Interviewer: What surface of the target does this binder cover?

Designer: A patch of short strands, neighbouring loops and part of a helix, where isoleucines lie among polar and charged side chains. The target is 2-amino-4-hydroxy-6-hydroxymethyldihydropteridine pyrophosphokinase from Bacteroidales, and the 77-residue minibinder meets it mainly through helix 1. Every structure and binding outcome here is computed, not measured.

Interviewer: The target sequence is: MSGRNKFTDMPQPNILIIGMGSNHNAAANLEMARQELKKRYPQTVFSNVRDTEPVGFKRNTALFTNQLALLKTEDDIPAVRSFLKSLEQLAQRTAADKANEIVRLDLDILQANETIIKKEELQRSYYQDALSELPRF

The starting binder, our first parent sequence, is: QNPVPPKTVRRVLQTIELVEDSKTAKKIIKKLDKAVKKSGPNYDPKKVRKALKKLKKIAKSPEAKKNISKLIEALAQ

Modelled complex:
């Protein structure tokens, strides 16, 4: 090994792109999510929000509001996933929501470091536009 | 001693788990991640490489397979 290849180097932080979505009380639910993410991960940067047409919904014509968050953290990925799940639960999701096509808050890891996790979703135009608003690393 | 820090190994394993489609592969990845966590700096890179080679055979995601191969190579040093 040459150059700067030190196996004792400190691990780099996780850099995660989080997809945020809601079609119900979206302004309040996304604001709560933003505030909690910023509190837990102070370096988080957000794209602008975008309203989009629902895809594949039959019972609910409400627009989705979508946003991206760029998250940097020393937390491992399971810890981040657990935190995102807790925020979804704070939005008070109920068992009837799925049948009524209500998405109060949906938080997904779309990209982790160099790896695209949800390729089809991340490739949607509103997310590509949002991604262009975020810092590159 | 070990060619890759245990936290780096764990980060790559956790990323592979996220992108992988096979429930069986995900379960194996989580088990391997826990084993690396438990061993810490003294984890056995040969055992991890052996487990990764088996994992590559059952993984379904091309992106997971790519990252598995990169980790196998990194642990060979």
């Amino acid at each position: 090994m040459s150059g700067r290849n030190k196996f004792t180097d400190m691990p780099q932080p996780n850099i995660l792109i989080i997809g945020m979505g809601s079609n119900h009380n979206a302004a309040a639910n996304l604001e709560m999510a933003r505030q909690e993410l910023k509190k837990r991960y102070p370096q988080t940067v957000f794209s602008n929000v975008r309203d989009t047409e629902p895809v594949g919904f039959k019972r609910n014509t409400a627009l989705f509001t979508n946003q991206l968050a760029l998250l940097k953290t020393e937390d491992d990925i399971p810890a981040v996933r657990s935190f995102l799940k807790s925020l979804e639960q704070l939005a008070q999701r109920t068992a009837a929501d799925k049948a009524n096509e209500i998405v109060r808050l949906d938080l997904d890891i779309l990209q982790a470091n160099e790896t695209i996790i949800k390729k089809e979703e991340l490739q949607r135009s509103y997310y590509q536009d949002a991604l262009s608003e975020l810092p590159r690393f | 001693q070990n060619p890759v820090p245990p936290k780096t190994v764990r980060r790559v394993l956790q990323t592979i788990e996220l992108v992988e489609d096979s429930k069986t592969a995900k379960k194996i990845i989580k088990k391997l991640d826990k084993a690396v966590k438990k061993s810490g700096p003294n984890y056995d890179p040969k055992k991890v490489r052996k487990a990764l080679k088996k994992l590559k055979k059952i993984a379904k995601s091309p992106e997971a397979k790519k990252n598995i191969s990169k980790l196998i190579e990194a642990l060979a040093q």

Each step makes substitutions in the parent sequence, the best binder so far. Tighter or looser binding after K30->R?

Designer: Neither, really, in the prediction. Binder position 30, in helix 2, keeps its positive charge and has no steady contact with the target either way. The parent sequence stays.

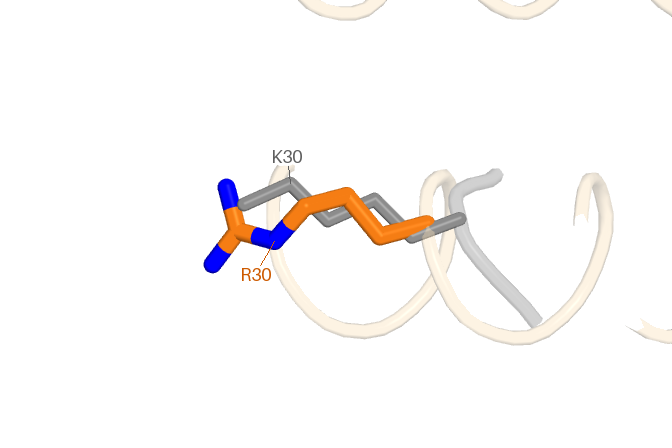
K30->R, with no target residue near enough to draw; close-ups show the old side chain in gray, the new in orange and target residues in blue. Here and below, any dashes link polar atoms that lie close in one sampled model; some don't hold up in repeat predictions, and the text doesn't count them.

Interviewer: Compare L18->A with the parent sequence: which binds more tightly?

Designer: The parent is predicted to, so it stays. Its L18, in helix 1, nestles against target I77, R81, I109 and I117. Alanine reaches only I117, probably leaving this largely hydrophobic site underfilled.

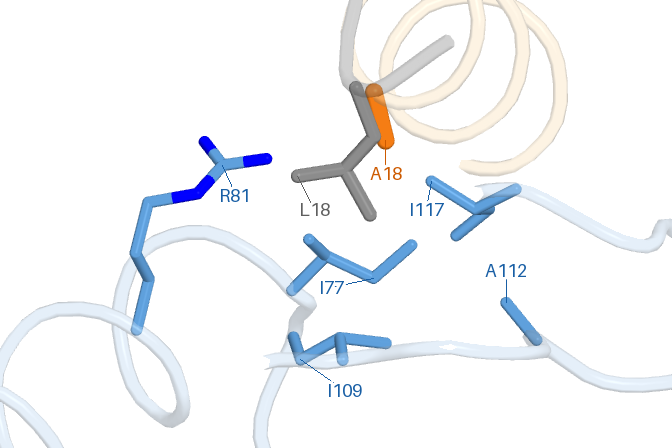
L18->A with target I77, R81, I109, A112 and I117.

Interviewer: Would Q77->D leave binding unaffected?

Designer: Yes, essentially, as modelled. The binder's terminal glutamine rests against target M1, while aspartate finds no steady partner. A contact between chain ends seems to be worth little. The substitution isn't kept.

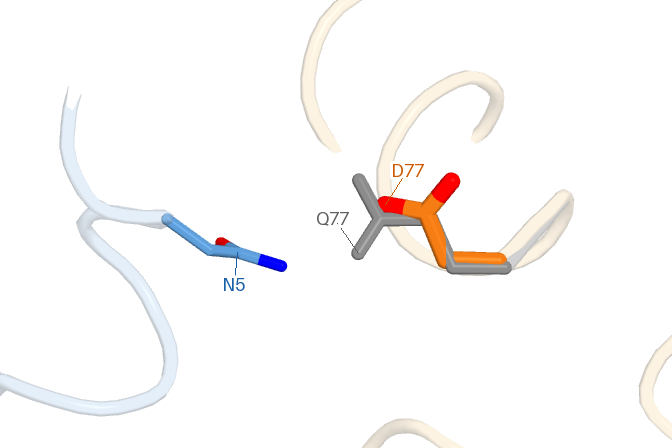
Q77->D near target N5, with the old binder laid onto the new pose.

Interviewer: True or false: with R11->Y, the binder no longer binds as well as the parent.

Designer: True, predicted binding is far weaker, and the parent stays. In helix 1, R11 lies along target Q12 and N14, hydrogen-bonding to the Q12 backbone and to N14. Tyrosine instead touches target I77 and hydrogen-bonds to N113. Binder T15 and E63 also lose target T115, and binder K30 comes near the like-charged target R81. The rigid ring apparently can't replace arginine's flexible reach and hydrogen-bond donors, and the binder shifts.

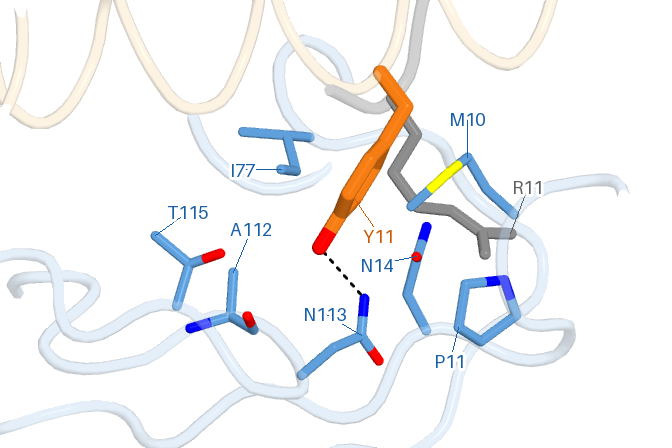
R11->Y with target P11, N14, I77, N113 and T115.

Interviewer: Should I worry that N67->S might wreck binding?

Designer: No, it's expected to leave binding alone. N67, in helix 4, only grazes target T115, so the shorter serine gives up little in losing that contact. The parent is unchanged.

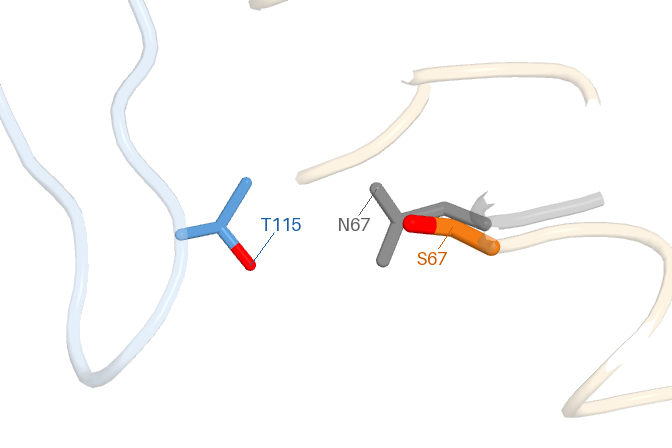
N67->S with target T115.

Interviewer: After Q14->S/E17->D, how well does it bind?

Designer: Less well, by prediction, so neither is kept. Both shorten helix 1 side chains. Q14 lies across target D76, I77 and P78 and hydrogen-bonds to the I77 backbone; serine retains only a touch on I77. Aspartate loses E17's salt bridge to target R81. Binder N67 gains a hydrogen bond to target T115, apparently too little to compensate. Lost reach is a plausible cause, but I can't divide the blame.

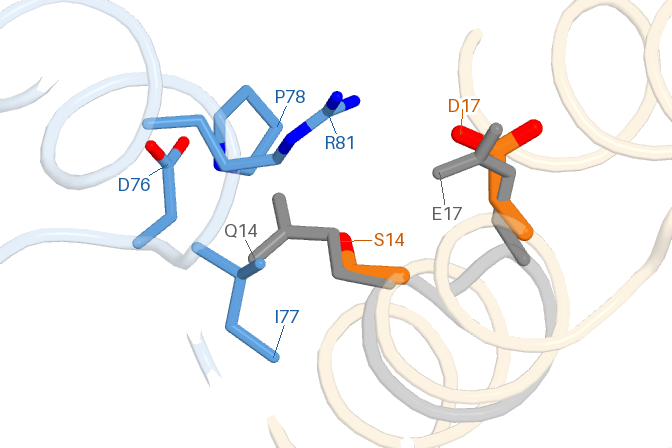
Q14->S/E17->D with target D76, I77, P78 and R81.

Interviewer: Tighter or looser after R10->K/L18->F?

Designer: Far looser, in the prediction, and the pair is dropped. In the parent, helix 1's R10 forms a salt bridge with target D76, and L18 sits among the isoleucines. The variant can't be placed reliably, so its contacts are unknown. Lysine keeps the charge while phenylalanine adds bulk, which makes the ring my suspect, though this step doesn't isolate it.

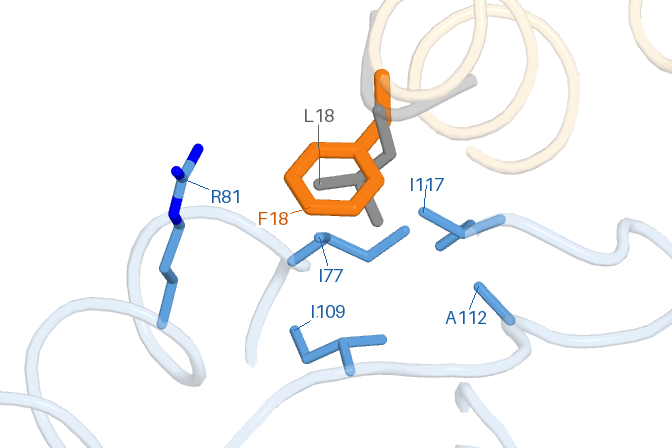
L18->F with target I77, R81, I109, A112 and I117.

Interviewer: Which binds more tightly, L18->Y or the parent?

Designer: The parent, by a wide predicted margin, and it stays. Leucine's snug contacts give way to an uncertain binding position. This substitution comes alone, suggesting that a large ring with a hydroxyl suits the site poorly.

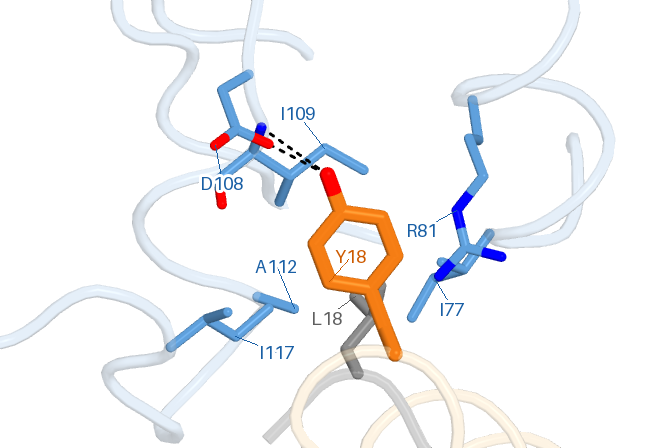
L18->Y with target I77, R81, D108, I109 and I117.

Interviewer: Is it true that L18->Q would leave binding unaffected?

Designer: No, computed binding drops steeply, so leucine remains. Again no dependable arrangement emerges. Glutamine is near leucine in size, so polarity is the likely trouble: isoleucine side chains offer its amide no hydrogen bonds.

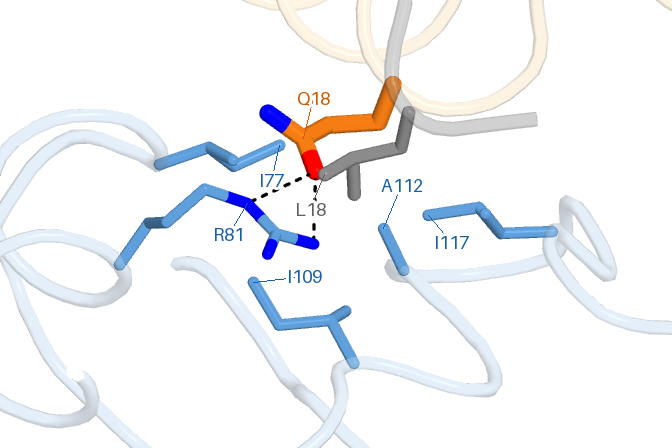
L18->Q with target I77, R81, I109, A112 and I117.

Interviewer: True or false: R11->S/Q77->E binds less well than the parent.

Designer: True, as modelled, and the parent stays. Serine loses arginine's hydrogen bonds and merely brushes target N14 and N113. Glutamate loses target M1, but aspartate lost it without apparent cost, so the short side chain at binder position 11 is the likelier cause.

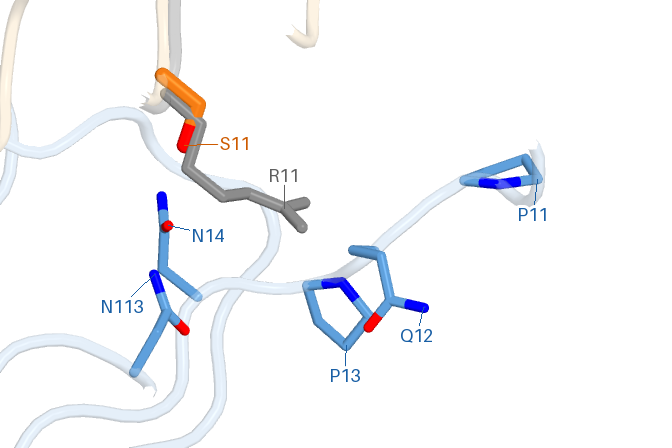
R11->S with target P11, Q12, P13, N14 and N113.

Interviewer: Could P62->K/N67->Q wreck binding?

Designer: No, it's predicted to enhance it, and this becomes the parent sequence. Both positions are in helix 4. Position 62 has no steady target contact before or after, and Q67 skims target T115 just as asparagine did. These contacts don't explain the gain, and neither substitution can take the credit alone.

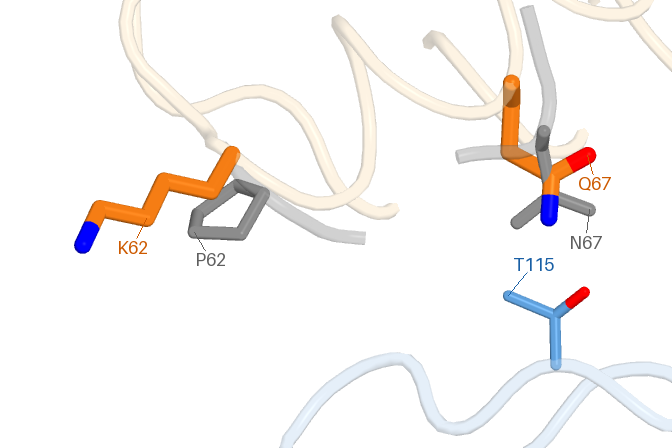
P62->K/N67->Q with target T115.

Interviewer: How well does it bind after V19->L?

Designer: Probably better, according to the prediction, so leucine joins the parent sequence. In helix 1, V19 touches target I117; the longer leucine keeps that and reaches T115 too. The extra nonpolar contact seems to outweigh losing a hydrogen bond that the previous parent's Q14 makes to target D76.

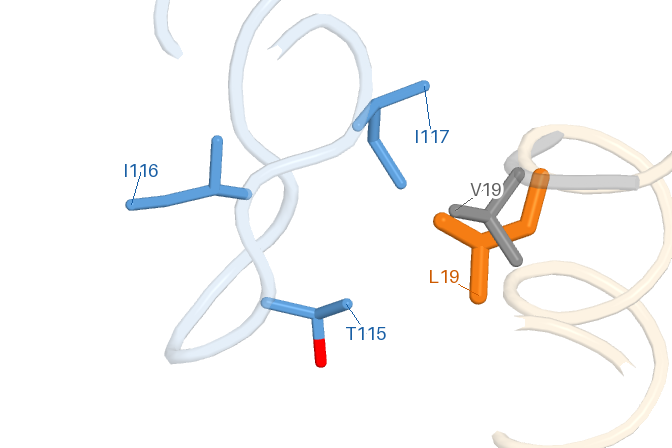
V19->L with target T115, I116 and I117.

Interviewer: Tighter or looser with L18->Y/L71->M?

Designer: Predicted to be much looser, so neither is kept. The parent's L18 now contacts target I77, I109 and I117. Tyrosine trades I77 for R81 and hydrogen-bonds to D108 and the I109 backbone. In helix 4, methionine settles against target F7, which L71 only grazes. But binder R10 loses its salt bridge to D76, and L19 loses T115. Given tyrosine's result alone, I suspect the ring gains its bonds by displacing helix 1.

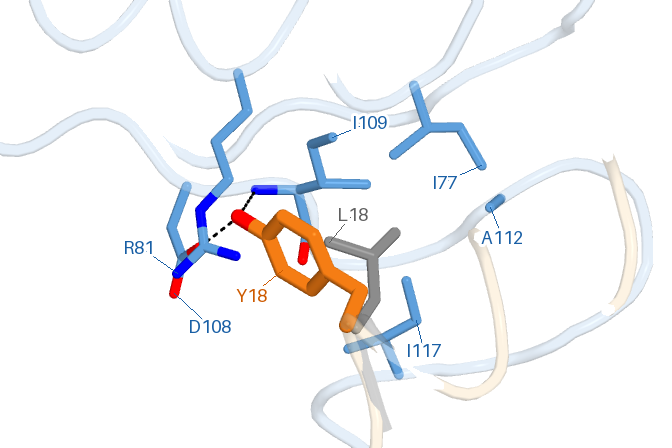
L18->Y with target I77, R81, D108, I109 and I117.

Interviewer: Compare T8->M/L18->W with the parent: which binds more tightly?

Designer: The prediction strongly favors the parent, which stays. Its T8, in helix 1, leans on target F7, and L18 on the isoleucines, whereas the variant has no trustworthy placement. Tryptophan is plausibly too large, though methionine's share is unknown.

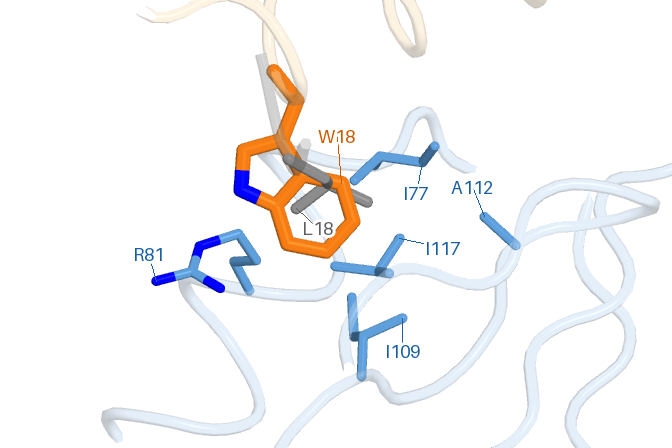
L18->W with target I77, R81, I109, A112 and I117.

Interviewer: Would L18->F/K70->P leave binding as it is?

Designer: No, it's expected to fall sharply, and the parent stays. Phenylalanine keeps target I109 and I117 but exchanges I77 for R81, as tyrosine did. Proline presses against target F7, which K70 hardly reaches, yet it lacks a backbone NH and may distort helix 4. Either could contribute.

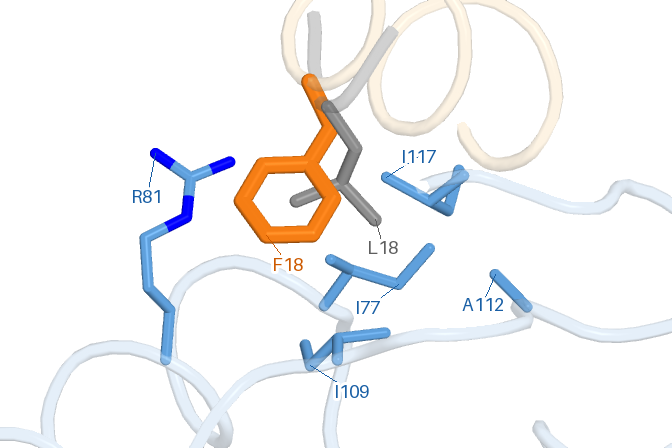
L18->F with target I77, R81, I109, A112 and I117.

Interviewer: True or false: L18->F/L19->A no longer matches the parent's binding.

Designer: True, it falls far short in the prediction and isn't kept. The parent's leucines together cover target I77, I109, T115 and I117; the variant yields no reliable bound structure. Shrinking the neighbour doesn't appear to rescue phenylalanine, and may sacrifice useful contact itself.

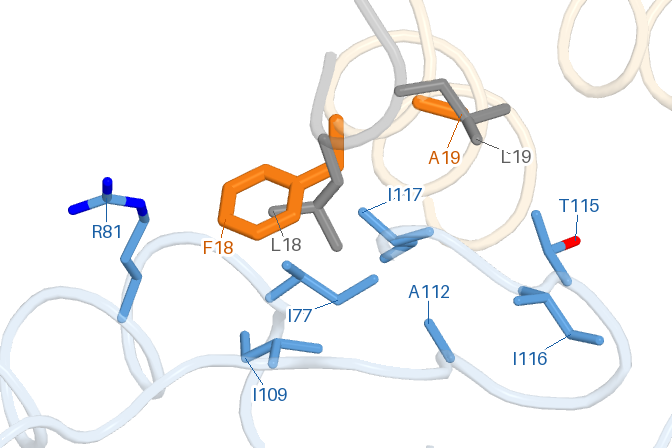
L18->F/L19->A with target I77, I109, T115 and I117.

Interviewer: Should I be worried about E73->D?

Designer: No, modelled binding is about the same. This helix 4 position stays acidic and makes no lasting target contact in either form. The parent is retained.

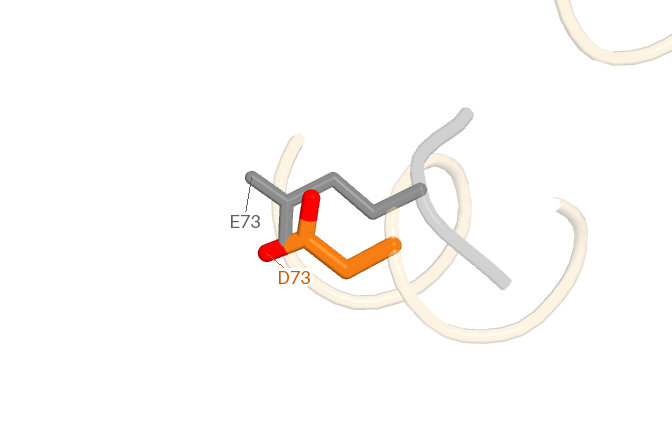
E73->D, with no target residue near enough to draw.

Interviewer: Which design is best overall?

Designer: The one carrying V19->L/P62->K/N67->Q. It has a confidently modelled interface and is predicted to bind far better than the start.

Its sequence is: QNPVPPKTVRRVLQTIELLEDSKTAKKIIKKLDKAVKKSGPNYDPKKVRKALKKLKKIAKSKEAKKQISKLIEALAQ

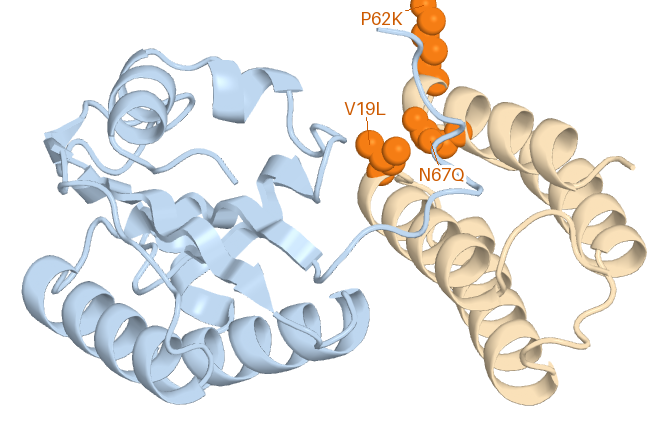
The final complex, with the target pale blue, the binder pale orange and the side chains from V19->L/P62->K/N67->Q as orange spheres.

Interviewer: What does this target want from a binder?

Designer: The predictions favor a helix with a hydrophobic pair beside long polar side chains. Binder L18 fits against target I77, I109 and I117, and leucine suits position 19 better than valine, spanning T115 and I117. Binder R11 hydrogen-bonds to the target's Q12 backbone and N14. Binder Q14, which bonds to the I77 backbone, and R10, which pairs with D76, look worth keeping, though neither is changed alone.

Around that core, binder T15 meets target T115, and T8, V12 and A74 meet F7. K62 and Q67 are favored together for unclear reasons, while binder positions 30, 73 and 77 tolerate the substitutions tried.

The predictions argue against alanine, glutamine or aromatic rings at binder position 18, against tyrosine and probably serine at 11, and against shortening 14 and 17 together. They also suggest that new hydrogen bonds are a poor trade when they unsettle this core.